# Minibinder variants against 7,8-dihydroneopterin aldolase

The target is 7,8-dihydroneopterin aldolase from Bacillota.

Target sequence: MSDKISLRGMVLYGYHGAFAAEKELGQKFEVDVEMFTDLSAAAQADDLELSINYVDVYTIVKDIVEEREFSLIEAMAEAIAQEVLSAYDLKKITVRVRKPHAAIGGVLDHVEVEITRSGKTGHNLE

Starting binder sequence: GRTNAEFERSFQELAAVLKDQLKKLRAAVAELKRQGKTGSARYARLVGGVSVTSYLYQMLLRKIREIRAQ

Modelled complex:
């Protein structure tokens, strides 16, 4: 089963990075979240209570990016994954965090970290 | 909290990285102009990168001057 709800291209401003100056000045980050879960019951009932409220997920992501401070974007991605998994019973979640203007001393489109974590439902699907 | 010396050092480190990056971004923009690719999505992204990187670089230089004036 590969049913999912995705939030893609969330543009948020946060105060993260290994340089102390990044933590003071901030920068733009882009976030994707893919939440893998069976959507059949919600779809058949046309009932949000049986699905994932993606407005709530956006708020979780926004609060983490805007209100917390990380040195590593993989730590930010981990925090996002764990907060969403604590709110929803998912098979798995994929989180991508991008720095579109990463201070790397070179030319590239962005730096991106992608992590995937199993939820309780995914853990029990053997 | 961080001291003025710690902030200045961090700003100088980031400014040095951005200065080098800005030089390379401008070279990449110039190359795409030479190739006639100014209508491409890649060109637009590089030009945006020059703009953002230049703004951040100048802001860092301003912060360094402010710290040194204290």

All structures and binding effects described here are predicted by computation, and none has been measured.

## 1. F7H+K24Y

With F7H+K24Y in the binder's first helix, predicted affinity decreases from that of the starting design. Binder Phe7 only grazes target Glu24, while binder Lys24 hydrogen-bonds to the backbone of target Gly105. The variant has no reliable pose. Losing the lysine's bond may contribute, but the two replacements cannot be separated here.

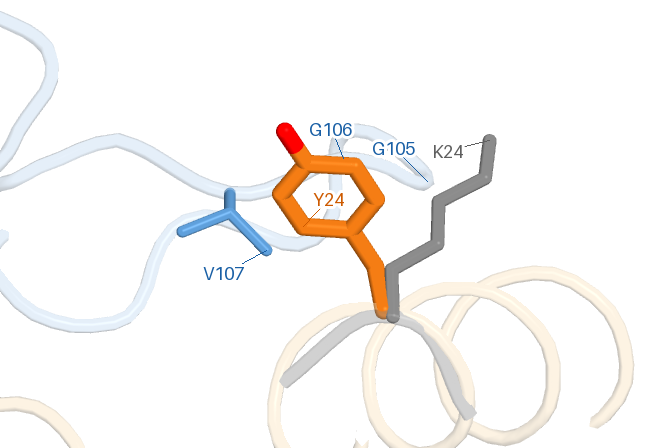
K24Y overlaid on the earlier pose, with the old side chain gray, the new one orange and target Gly105, Gly106 and Val107 blue. Here and below, any dashes link polar atoms that lie close in one sampled model; the text counts only contacts that most of the models share.

## 2. S10N+V17I

Predicted binding is reduced by S10N+V17I, also in helix 1. Binder Ser10 hydrogen-bonds to the backbone of target Ala20 and Ala21, and binder Val17 rests against target Ala103 and Ile104. The model cannot place the variant with confidence. Both replacements add bulk, so either could crowd a close fit.

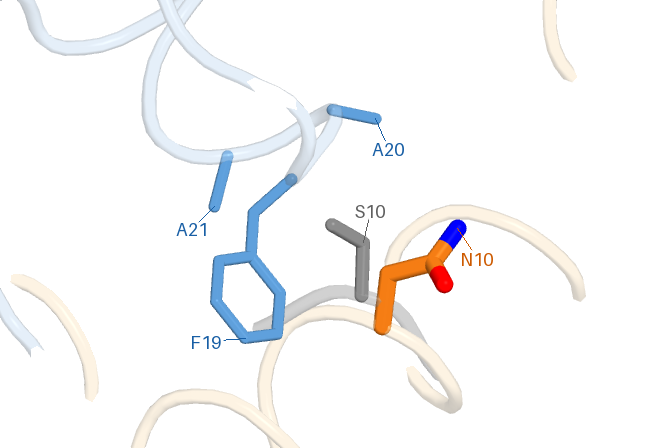
S10N overlaid on the earlier pose, beside target Phe19, Ala20 and Ala21.

## 3. K63R

K63R, in helix 2, leaves predicted binding essentially unchanged. Binder Lys63 brushes target Leu25, whereas arginine forms a salt bridge with target Glu24. Meanwhile, binder Met59 loses its contact with target Leu25, which may offset the gain. The starting design remains the incumbent.

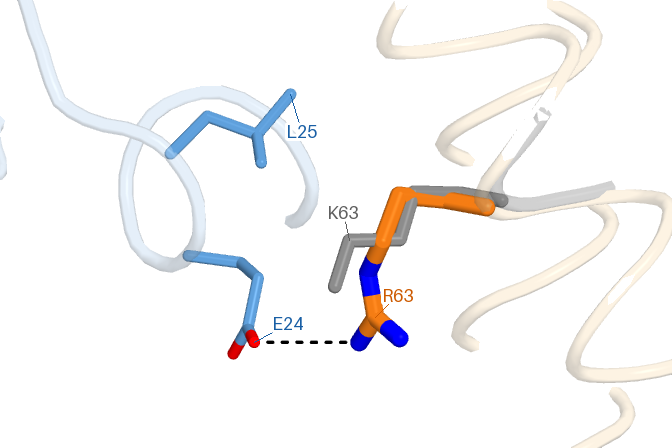
K63R with target Glu24 and Leu25.

## 4. L14F

The L14F variant is less likely to bind, by the model. Leu14, in the binder's first helix, makes nonpolar contact with target Phe19 and Ala21. No dependable pose emerges with phenylalanine, which suggests that a rigid ring fits this spot less well than leucine, although both are hydrophobic.

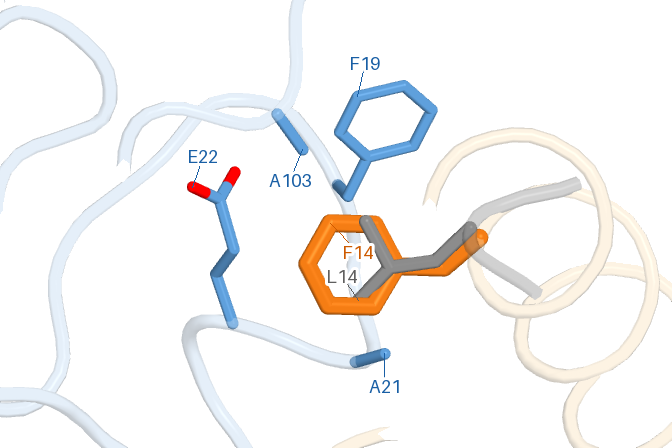
L14F among target Phe19, Ala21, Glu22 and Ala103.

## 5. F7R

With F7R, predicted affinity increases. Phe7 in the binder's first helix hardly reaches target Glu24, but arginine forms a salt bridge with it. A long, positively charged side chain probably suits this carboxylate better than a nonpolar ring does. F7R is carried forward in the new incumbent.

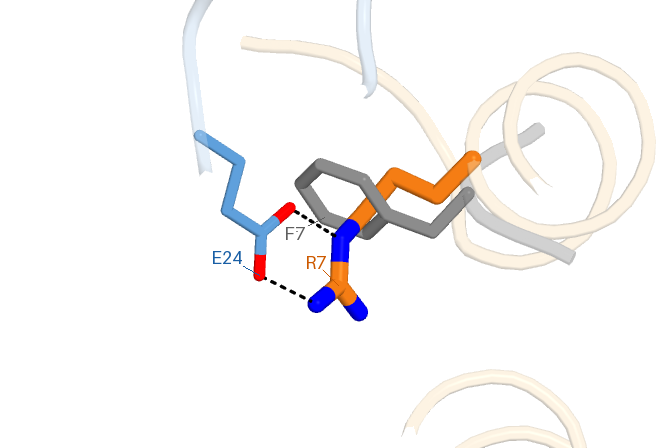
F7R beside target Glu24.

## 6. F11G

F11G sharply reduces predicted binding. Binder Phe11 lies against Ala21 and Glu24 on a target helix, and the variant cannot be positioned reliably. Glycine removes the whole side chain and also tends to destabilize helices, so both lost packing and a looser helix 1 are plausible causes.

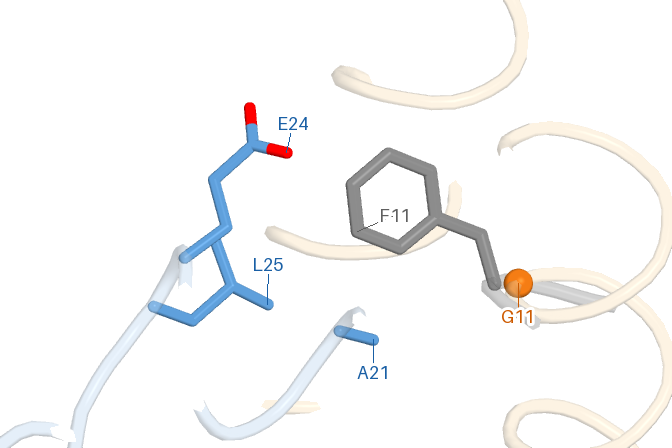
F11G overlaid on the earlier pose, with target Ala21, Glu24 and Leu25.

## 7. G48E

Predicted binding is improved by G48E. Gly48, in the binder's second helix, has no consistent contact with the target. Glutamate forms a salt bridge with Lys28 on a target strand, and it both hydrogen-bonds to and leans on target His101. These added interactions probably explain the gain, perhaps helped by replacing a glycine within a helix. The incumbent now carries F7R+G48E.

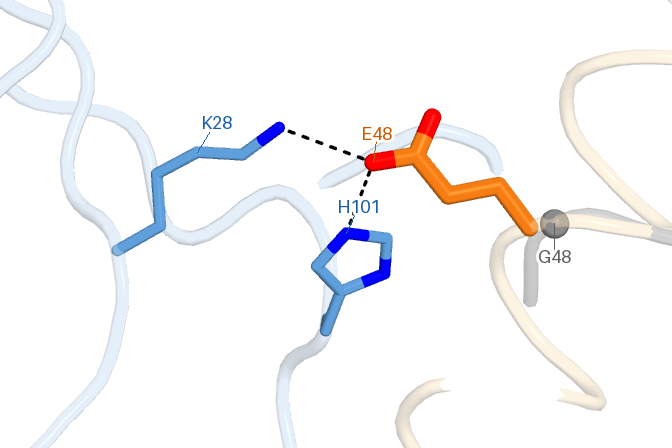
G48E with target Lys28 and His101.

## 8. G49Y

After G49Y, predicted affinity stays about the same. Binder Gly49 scarcely meets target His101, while tyrosine contacts target His101, Ala102 and Leu108 and hydrogen-bonds to the Ala102 backbone. Binder Gln21 also gains a bond to the backbone of target Gly106, and binder Ala28 reaches target Val107. However, binder Glu48 loses its hydrogen bond to target His101. The broader interface brings no clear predicted benefit, and the replacement is not kept.

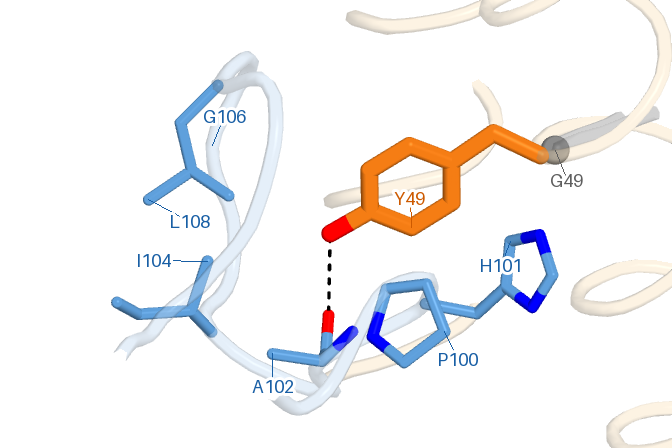
G49Y near target His101, Ala102 and Leu108.

## 9. R2Q+L14Y

R2Q+L14Y makes the design less likely to bind, by the model. Arg2, in the binder's N-terminal loop, rests on target Ala20, which glutamine only skims. Binder Tyr14 retains leucine's contacts with target Phe19 and Ala21 and adds Glu22.

Other contacts appear, including a salt bridge from binder Lys63 to target Glu24, but binder Ser10 loses its packing and backbone hydrogen bonds at target Ala20 and Ala21. A ring at position 14 may displace the serine, which would agree with L14F, although neither replacement is tested alone.

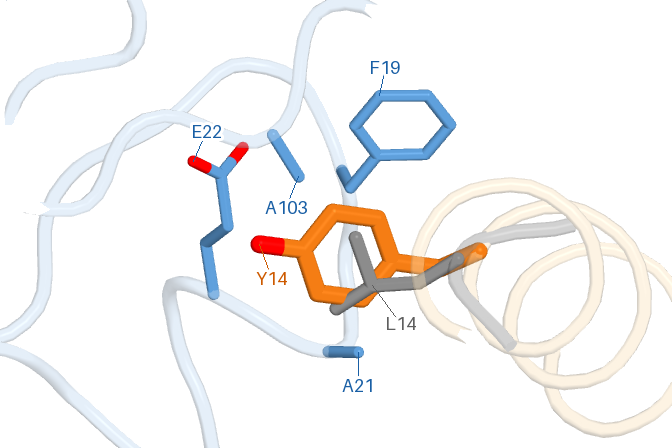
L14Y among target Phe19, Ala21, Glu22 and Ala103.

## 10. Q21Y+V52S

Predicted affinity decreases steeply with Q21Y+V52S. From helix 1, binder Gln21 hydrogen-bonds to the backbone of Ala102, Ile104 and Gly105 in a target loop. From helix 2, binder Val52 sits against target His101. The variant yields no trustworthy pose. Tyrosine probably cannot reproduce the amide's bonding, and serine offers less nonpolar surface, but their shares of the loss are unknown.

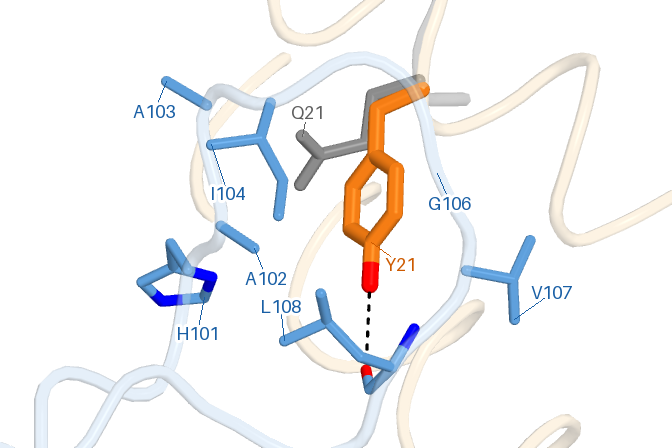
Q21Y beside target His101, Ala102, Ala103 and Ile104.

## 11. K24T

K24T reduces predicted binding. Lys24 in the binder's first helix donates a hydrogen bond to the backbone of target Gly105, while the shorter threonine contacts target Val107 instead. That packing apparently does not make up for the lost bond, a reading that also fits the variant containing K24Y.

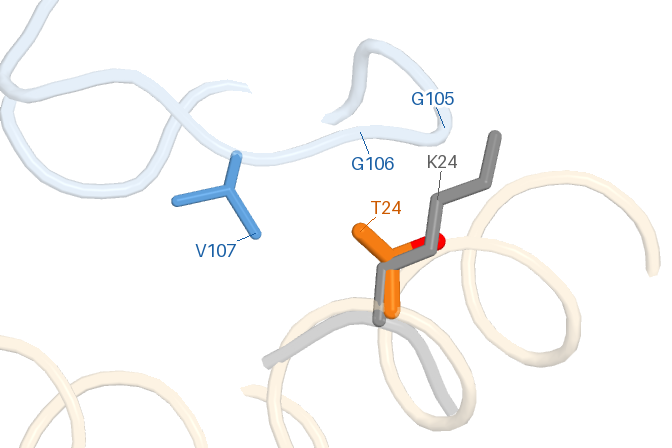
K24T with target Gly105, Gly106 and Val107.

## 12. L56Y

The L56Y variant is about as likely to bind as the incumbent, by the model. Like Leu56 in the binder's second helix, tyrosine lies against target Leu25. It adds a hydrogen bond to the backbone of target Gly26, while the one between binder Glu48 and target His101 disappears. The exchange may be roughly even, and the incumbent stands.

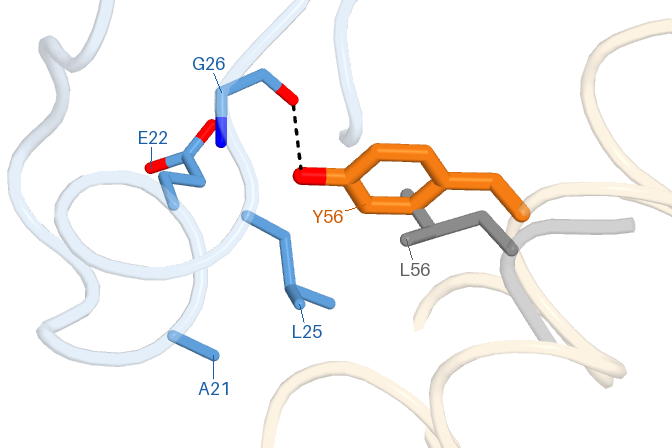
L56Y near target Ala21, Glu22, Leu25 and Gly26.

## 13. Q21N

With Q21N, predicted binding is greatly reduced. Asparagine keeps the amide of binder Gln21 but is one carbon shorter. It bonds to the backbone of target Gly105 and Gly106, giving up Ala102 and Ile104. Binder Glu48 also loses its hydrogen bond to target His101, and binder Met59 its contact with target Leu25. Glutamine's reach therefore seems important for engaging this loop.

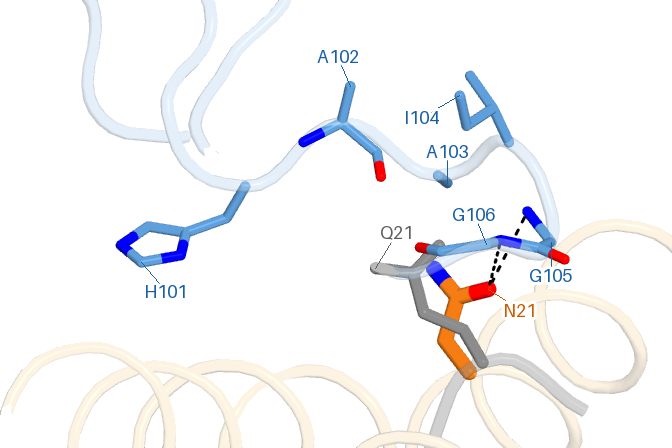
Q21N along the target stretch from His101 to Gly106.

## 14. F11H+D20K

Predicted binding is effectively unchanged by F11H+D20K, and the pair is not kept. Binder His11 preserves phenylalanine's contacts with target Ala21 and Glu24, and binder position 20 only grazes target Gly105 with either charge. Binder Leu14 gains contact with target Glu22 as binder Met59 leaves target Leu25. Set beside F11G, this suggests that position 11 needs a side chain that packs, and that a more polar ring can serve.

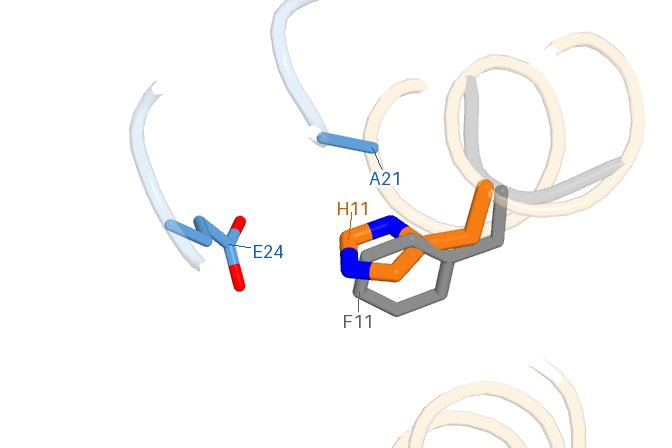
F11H with target Ala21 and Glu24.

## 15. L18E

L18E decreases predicted affinity. Both leucine and glutamate at this helix 1 position contact target Ala103, but alanine's methyl group offers nothing to compensate a charge. The likely cost is partly shielding a carboxylate from water. Elsewhere, binder Gln21 gains a hydrogen bond to the backbone of target Gly106, and binder Glu48 loses its bond to target His101.

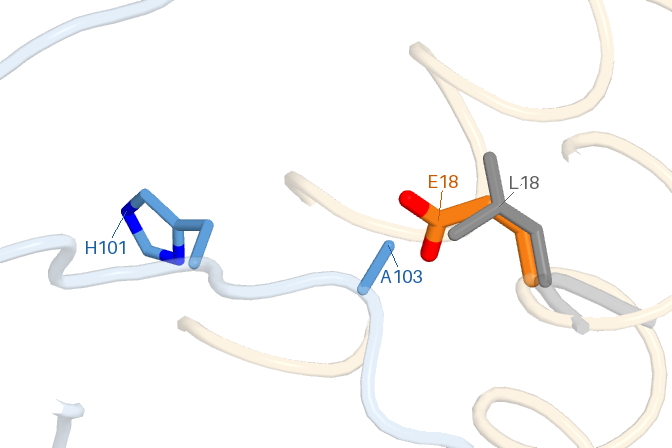
L18E beside target His101 and Ala103.

## 16. L56T

The L56T variant is more likely to bind, by the model. Binder Leu56 lies against target Leu25, while the smaller threonine makes only marginal contact with it. No new interaction appears, so the contacts do not explain the gain. L56T joins F7R+G48E in the incumbent.

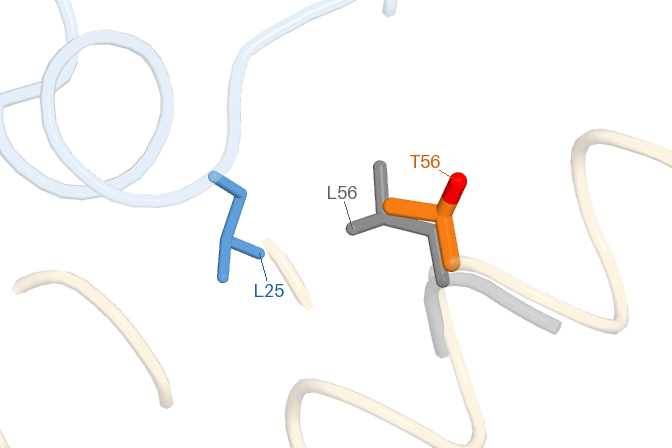
L56T beside target Leu25.

## 17. Q21D

Predicted binding is reduced with Q21D. Aspartate hydrogen-bonds to the backbone of target Ile104, Gly105 and Gly106, but lacks the bond that binder Gln21 makes to target Ala102. As with asparagine, shorter reach may be responsible. Retaining the bond to target Ile104 could be why this loss is milder, though the two variants start from different incumbents.

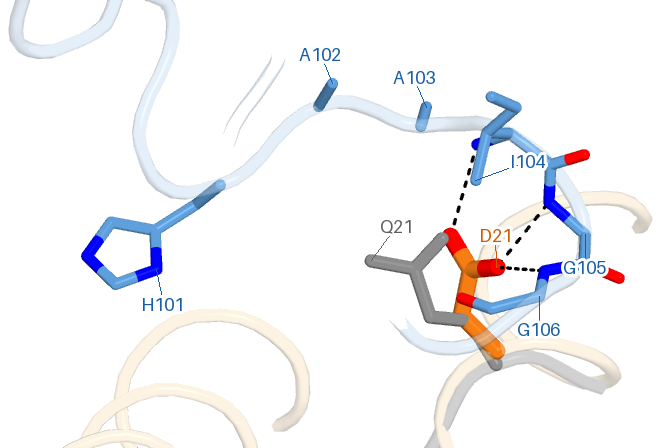
Q21D along the target stretch from His101 to Gly106.

## 18. R2L+D20P

With R2L+D20P, predicted affinity increases. Binder Leu2 has less contact with target Ala20 than arginine does, and binder Pro20 drops aspartate's faint contact with target Gly105. A salt bridge between binder Arg42 and target Asp109 is also lost, so the contacts offer no clear explanation.

Binder Arg2 lies near target Lys23 in the starting design, and removing that like charge may help, but neither replacement can be credited alone. Both are carried forward.

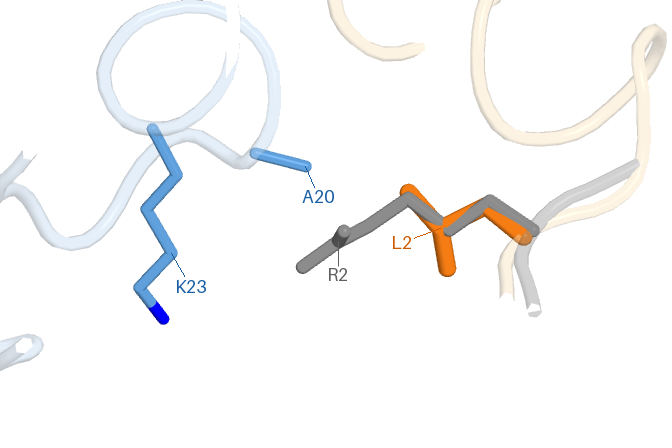
R2L with target Ala20 and Lys23.

## The final design and what the target wants

The best design overall carries R2L+F7R+D20P+G48E+L56T. Its predicted binding is greatly improved over the start, and its interface is modelled with confidence.

Final binder sequence: GLTNAERERSFQELAAVLKPQLKKLRAAVAELKRQGKTGSARYARLVEGVSVTSYTYQMLLRKIREIRAQ

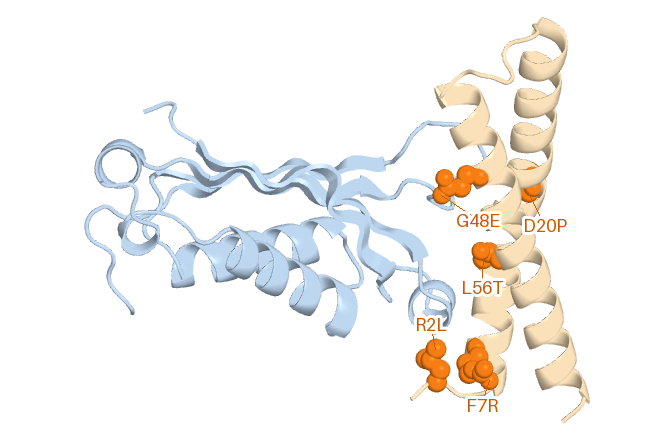
The whole final complex, with the target pale blue, the binder pale orange and side chains that differ from the start as orange spheres.

The predictions favor a first helix that hydrogen-bonds to the target's backbone. Binder Gln21 has the length and amide to engage target Ala102, Ile104 and Gly105, and the long binder Lys24 also reaches Gly105. The small binder Ser10 does similar work at target Ala20 and Ala21.

Around these bonds, the model favors close packing. A ring at binder position 11 covers target Ala21 and Glu24, binder Leu14 meets target Phe19 and Ala21, and the aliphatic binder Val17 and Leu18 meet target Ala103. On helix 2, binder Val52 and Leu60 contact target His101 and Leu25, respectively, while threonine is preferred at binder position 56 for unclear reasons.

Complementary charges give the clearest predicted gains: binder Arg7 pairs with target Glu24, and binder Glu48 with target Lys28. The final model also has salt bridges from binder Arg45 to target Asp109 and from binder Lys63 to target Glu24.

In the binder, the predictions disfavor shortening Gln21 or Lys24, glycine at position 11, an aromatic ring at 14 and a negative charge at 18. Adding contacts with tyrosine at 49 or 56 brings no predicted advantage.